The target is glutamyl-tRNA amidotransferase from the Parcubacteria group, possibly a single domain of it.

Target sequence: MSNLEQKINEDLKQAMRDKNEMKLSVLRMLNSTIKNKMISLRSSEEVIFTDEQVMEIIASEVKKRQDAATTYIAGNREDLAKKENEESAILQTYLPQQLSDEELEQAIRQIVSANEGLDFGKLMGLAMAELKGKADGKRVGEMVKKVLVK

Starting binder: DEIERFRRAMLLAAEERERYRNLAARVYSDIEELAARMSESGSASSPSSSEKEELEALLEEYNYLLDEVEFLEREFNVLEAKANIARQRRAAQ

Computed backbone of the complex, before any changes:
């Protein structure tokens, strides 16, 4: 069991003790999602997910809820959008603190200046490696393009 | 028709949600029966290992079924919001 999975399980037990129904429901669903992914990847040996693999699952669950919230707002169901945003916030506590746009731009400018003459693909690979878990890959790619155009 | 496709999908989600609710109610009834037997057959202090294992399995199944109900509830609500968006666009034309 990865360190992140252990933290999630500890927080699930704490949510039971605190009677925090929303957090309990979210973390129980997250554990089910992780278990189902393990089953789908299983060979005859026990599979242990890394913290990075668990973070990818969590990020996907965050995006699903953010997309649902956007749909709910467009469909005049702000009450449901609020719930999705609250669940998303709980999940985001397990991801590394995300870089602000300003912080992301600064980090990418440093990578570009340290690696003069590299094309977009190589710069993207370096940026994805260094910023793993700190910014969404789409944000990283758009910022690399922005920095290189200017 | 896009609105009708959303309505059909909503009906399917609602039917599946009800099926899972009924399954969950059956499992909950089994939990209550087992818990009552465990309390009656001895002091409350020492259920058998087999009864503890069965109770844990029933609780795990119950929680799984509740997670499916919640997933289908979200699916239904998203589809309903999409149908509302489609109706708004049609009304604006």
């Amino acid at each position: 069991m990865s360190n992140l999975e252990q933290k999630i399980n500890e927080d699930l037990k704490q949510a039971m003790r605190d009677k925090n129904e929303m957090k309990l429901s979210v973390l129980r669903m997250l554990n089910s999602t992780i278990k189902n992914k393990m089953i789908s990847l299983r060979s005859s040996e026990e599979v242990i997910f890394t913290d990075e693999q668990v973070m990818e699952i969590i990020a996907s669950e965050v995006k699903k809820r953010q997309d649902a919230a956007t749909t709910y707002i467009a469909g005049n169901r702000e009450d449901l959008a609020k719930k999705e945003n609250e669940e998303s916030a709980i999940l985001q506590t397990y991801l590394p603190q995300q870089l602000s746009d300003e912080e992301l731009e600064q980090a990418i400018r440093q990578i570009v200046s340290a690696n003069e003459g590299l094309d977009f693909g190589k710069l993207m690979g370096l940026a994805m490696a260094e910023l793993k878990g700190k910014a969404d890959g789409k944000r990283v790619g758009e910022m690399v393009k922005k920095v290189l155009v200017k | 028709d896009e609105i009708e496709r959303f309505r059909r999908a909503m009906l399917l989600a609602a039917e599946e949600r009800e099926r899972y609710r009924n399954l969950a109610a059956r499992v909950y009834s089994d939990i209550e029966e087992l818990a009552a037997r465990m309390s009656e057959s001895g002091s409350a202090s020492s259920p058998s290992s087999s009864e503890k294992e069965e109770l844990e399995a029933l609780l795990e199944e119950y929680n799984y079924l509740l997670d499916e109900v919640e997933f289908l509830e979200r699916e239904f609500n998203v589809l309903e919001a999409k149908a509302n968006i489609a109706r708004q666009r049609r009304a604006a034309q």

Every structure and effect described here was computed, and none was measured.

The first variant, E80Y+K82Y, replaced a glutamate salt-bridged to target R77 and a lysine resting against target T71, both on the binder's second helix. It was predicted to impair binding severely. No reliable complex emerged, so neither tyrosine could be singled out, and the starting design remained the incumbent.

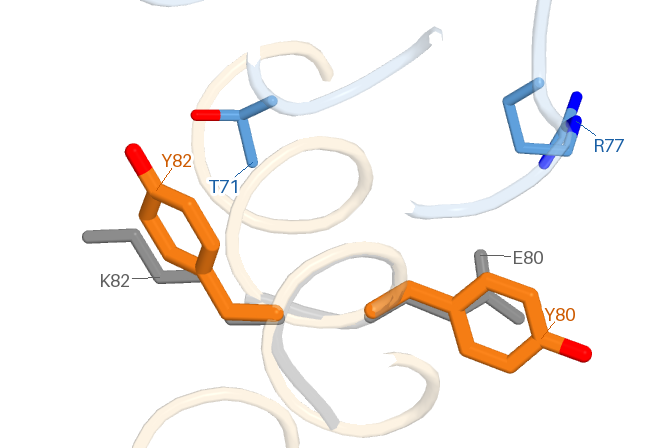
E80Y+K82Y overlaid on the earlier pose near target T71 and R77, with old side chains gray, new ones orange and target residues blue. The close-ups each come from a single predicted structure, whose polar contacts are dashed; only those that persist from model to model count as bonds in the text.

V78L lengthened a valine that lay against target Y72. Predicted affinity increased greatly, and this variant became the incumbent. The leucine reached target A68 and T71 as well as Y72, probably filling a nonpolar patch that valine was too short to cover.

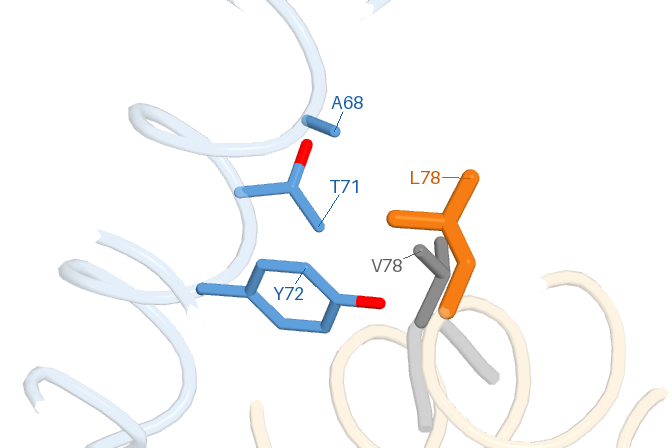
V78L beside target A68, T71 and Y72.

R26A+D67G removed a first-helix arginine with no lasting target contact and an aspartate hydrogen-bonded to target S32. The pair was computed to be favorable and was carried forward. G67 only grazed target R28, M29 and S32, but binder E56 gained a salt bridge to target K13, and binder N63 and Y64 gained hydrogen bonds to target R28 and S32, respectively. Glycine may have let the helix settle closer, although its effect was not separated from that of R26A.

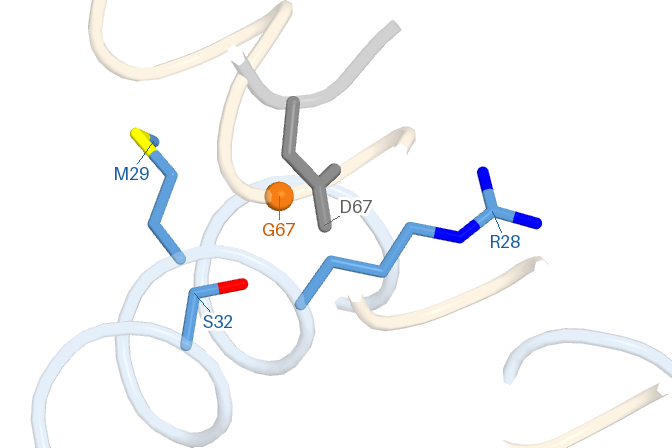
D67G with target R28, M29 and S32.

N63A+E70R+R74H altered three second-helix residues. N63 had touched target L12 and R28, E70 had hydrogen-bonded to target S25, and R74 had formed salt bridges with target E84 and E87. Predicted affinity decreased sharply. A63 lost contact, R70 still bonded to S25, and H74 offered only a hydrogen bond to E84. The losses at 63 and 74 were both plausible causes.

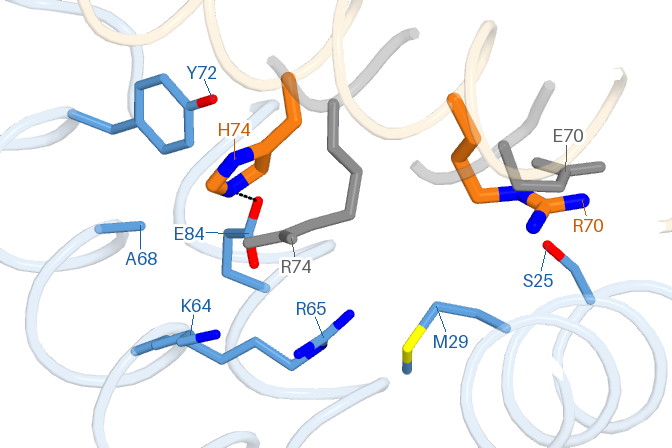
R74H and E70R among target S25, M29, R65, Y72, E84 and their neighbors.

E80Q neutralized a glutamate that by now only brushed target R77. Predicted binding was essentially unchanged, and the incumbent stayed. Glutamine made the same marginal contact, suggesting that the charge mattered little here.

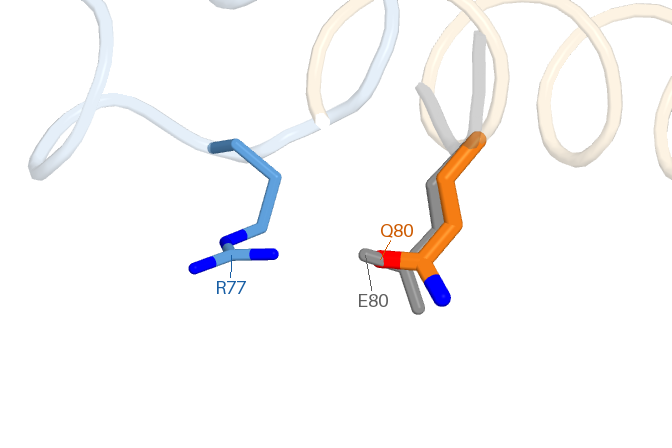
E80Q next to target R77.

A81I enlarged an alanine sitting against target Y72. It was computed to be neutral and was not adopted. Isoleucine met the same ring and binder K82 regained contact with target T71, but the added bulk apparently had little to fill.

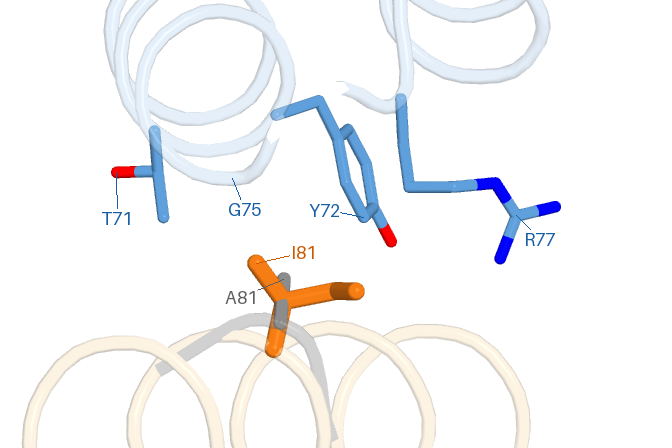
A81I near target T71, Y72, G75 and R77.

R74D reversed the charge of the arginine that lay along target M29 and R65 and paired with target E84 and E87. The replacement was predicted to impair binding. The binder adopted a different pose, with D74 making no lasting contact. A short acidic side chain could not form those salt bridges and was probably repelled by the glutamates.

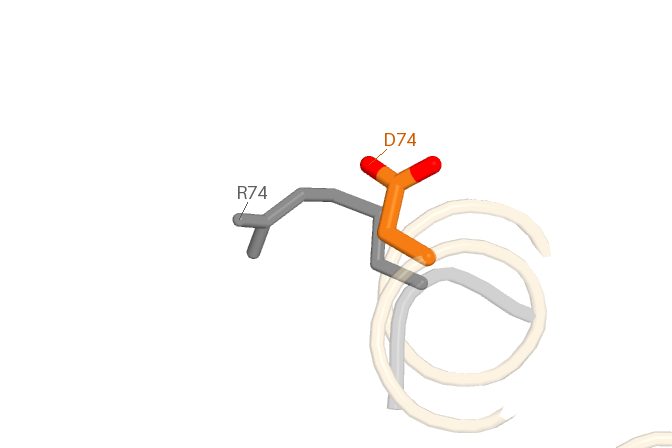
R74D with the old binder overlaid on the new pose, and no target residue near enough to draw.

In E61A+Y62F+E68T, the first two binder residues had only skimmed target K35 and R28, respectively, while E68 had hydrogen-bonded to target N36. The combination was computed to be unfavorable. A61 lost contact, F62 remained marginal, and T68 merely grazed target S32. Losing the bond to N36 was a likely cost, though it was not isolated.

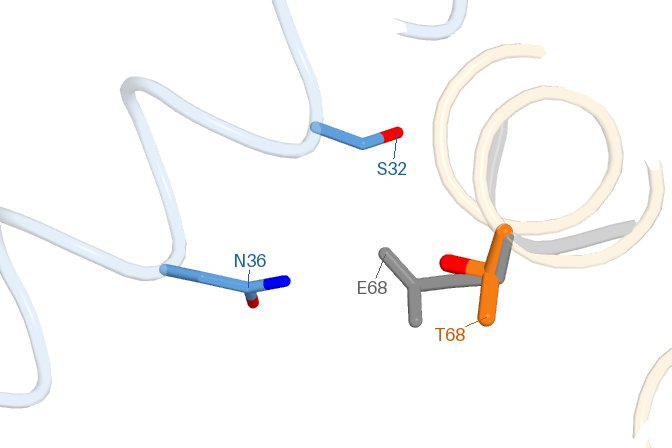
E68T beside target S32 and N36.

Y62K+L66K changed two binder residues near target R28, which the tyrosine brushed and the leucine leaned against. Predicted affinity decreased steeply. K62 made no lasting contact, while K66 held a positive charge beside R28. Binder E70 gained a salt bridge to that arginine, but binder E56 lost its bridge to target K13. Repulsion between K66 and R28 may have contributed.

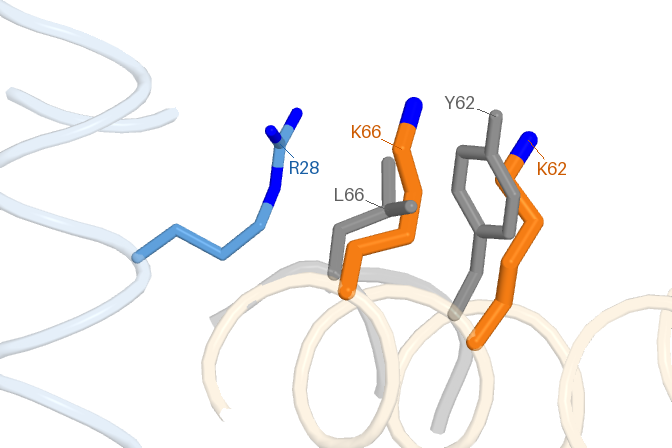
L66K and Y62K around target R28.

L66F exchanged the same leucine, against target R28, for an aromatic residue. Predicted affinity held level, and leucine was retained. Phenylalanine also lay against R28, suggesting that either uncharged side chain could cover the arginine's aliphatic stem.

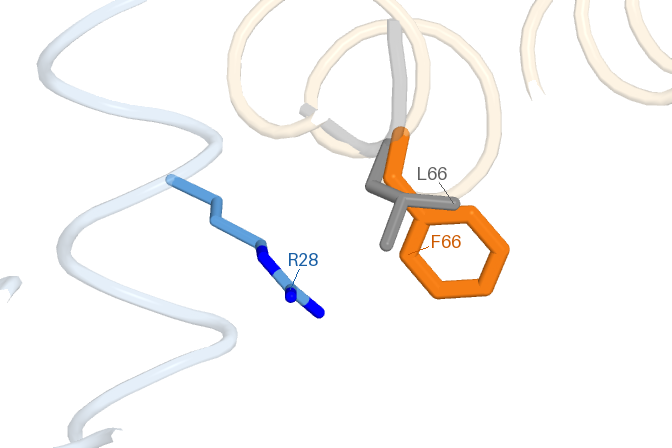
L66F next to target R28.

Y62N+N63T+L66P replaced three binder residues bordering target R28, including the asparagine that hydrogen-bonded to it and touched target L12. The set was computed to be highly unfavorable. None of the new residues kept a stable contact, and the links from binder E56 and Y64 to target K13 and S32 disappeared. Proline, which lacks a backbone NH, may also have distorted the helix.

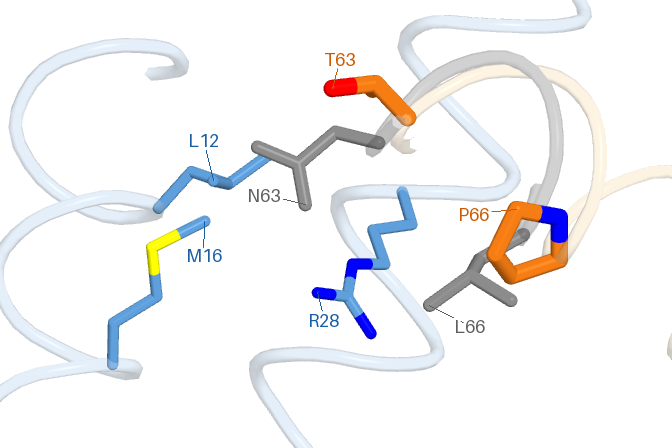
N63T and L66P with target L12, M16 and R28.

E60D+E68N+N77D involved a glutamate without lasting contact, the glutamate bonded to target N36, and an asparagine resting on target L80. It was predicted to improve binding and became the incumbent. N68 preserved the bond to N36, D60 and D77 lightly touched target K13 and Y72, respectively, and binder E70 gained a salt bridge to target R28. That bridge may have helped, but no single replacement could be credited.

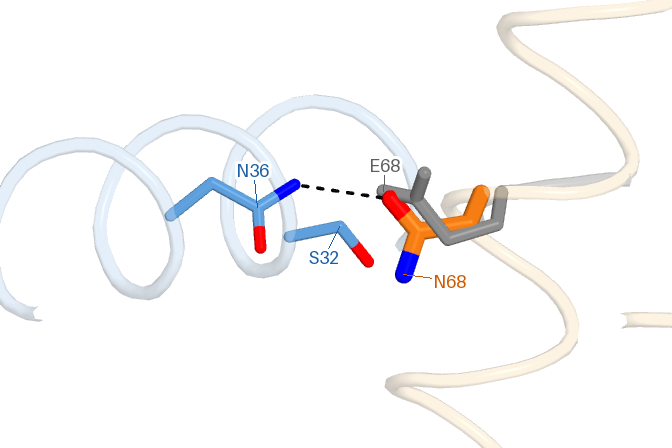
E68N beside target S32 and N36.

S46K+E70G+R74K changed a loop serine with no lasting contact, the glutamate engaging target S25, R28 and M29, and the arginine paired with target E84 and E87. The computed effect was negligible, so the incumbent stood. K46 made no stable contact and G70 only grazed M29, while binder F71 picked up target T33. K74 kept both salt bridges, suggesting that a long, positive side chain was what this position needed.

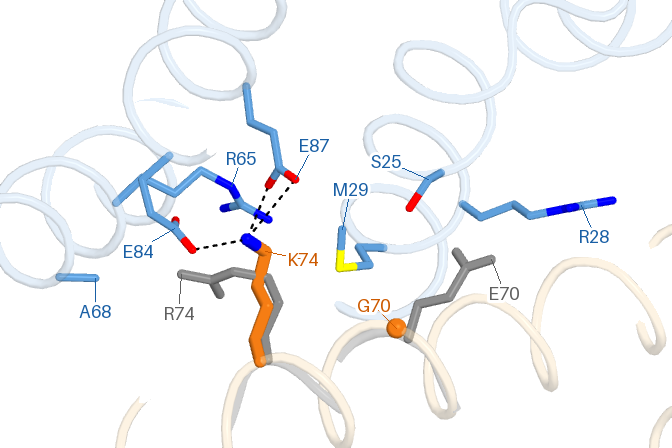
R74K and E70G among target S25, R28, M29, E84, E87 and their neighbors.

R74M+A81S replaced that same arginine and the alanine against target Y72. A large decrease in affinity was predicted. The pose changed, and neither new residue held a contact. Methionine offered length without charge, so the lost salt bridges were a likely cause, although a polar serine beside Y72 could have added to the penalty.

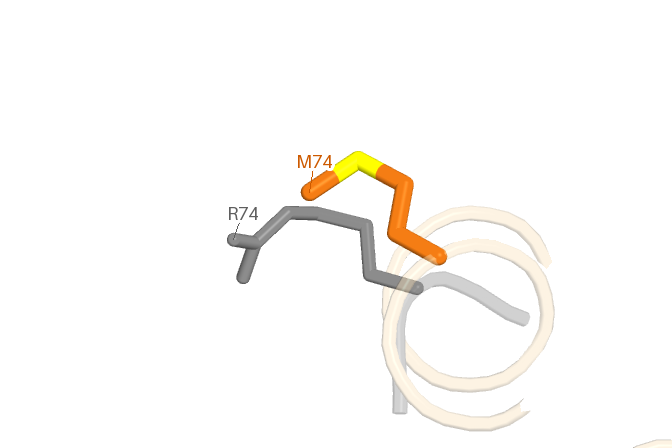
R74M with the old binder overlaid on the new pose, and no target residue within drawing range.

D60E+N68K+E70R altered an aspartate brushing target K13, the asparagine bonded to target N36, and the glutamate contacting target S25, R28 and M29. The variant was predicted to impair binding. E60 lost contact, and K68 lay against target S32 without bonding to N36. R70 kept S25 and M29 but lost the R28 bridge and sat near the positive target K83. Since glycine had been tolerated at 70, repulsion or the lost N36 bond seemed likelier causes than the missing bridge.

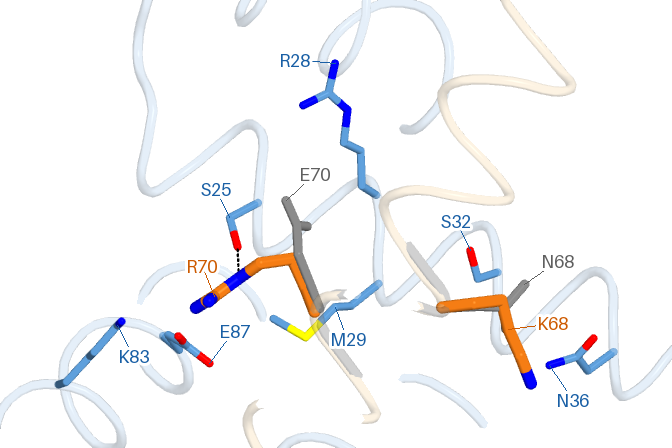
E70R and N68K with target S25, R28, S32, N36, K83 and nearby residues.

L66Y+E70S replaced the leucine against target R28 and the glutamate that bridged to R28 and bonded to target S25. Predicted affinity stayed about the same, and the variant was not kept. Y66 only skimmed R28, and S70 touched just target M29, again suggesting that the polar contacts of E70 were dispensable.

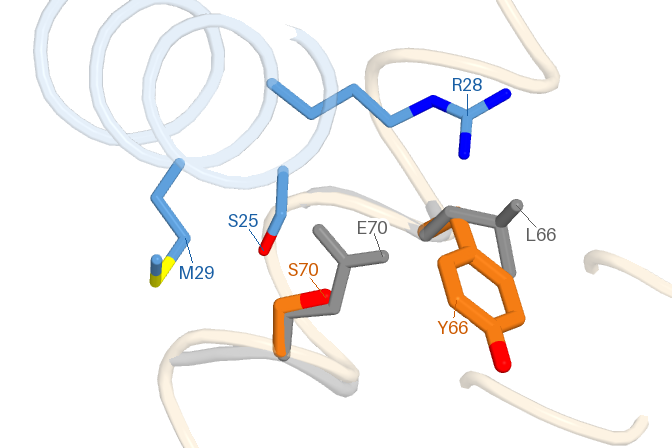
E70S and L66Y near target S25, R28 and M29.

The best design overall carried R26A+E60D+D67G+E68N+N77D+V78L. Its predicted affinity was far higher than that of the starting binder, and its interface was modelled with confidence.

Final binder: DEIERFRRAMLLAAEERERYRNLAAAVYSDIEELAARMSESGSASSPSSSEKEELEALLDEYNYLLGNVEFLEREFDLLEAKANIARQRRAAQ

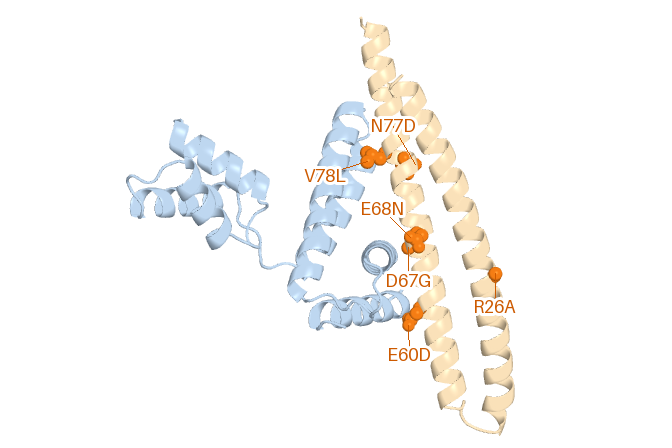
The final complex, with the target pale blue, the binder pale orange and side chains that differ from the start shown as orange spheres.

The predictions favored a binder that laid its second helix across the target's helices. The clearest preferences were leucine at binder position 78, covering target A68, T71 and Y72, and arginine or lysine at 74, facing target E84 and E87. Alanine sufficed at 81 beside target Y72, and binder I85 extended the contact to target T71, A74 and G75. Position 66 suited a nonpolar side chain against target R28. Evidence from combined replacements also favored glycine at 67, asparagine at 63 for target R28, and a side chain at 68 able to hydrogen-bond to target N36. Binder E56, Y64 and F71 contacted target K13, S32 and M29, respectively, but were never varied, while position 70 tolerated small residues.

The predictions argued most directly against aspartate at binder position 74. Less certainly, because they came with other replacements, they disfavored histidine or methionine at 74, lysine or proline at 66, positive charges at 68 and 70, and tyrosines at 80 and 82 together.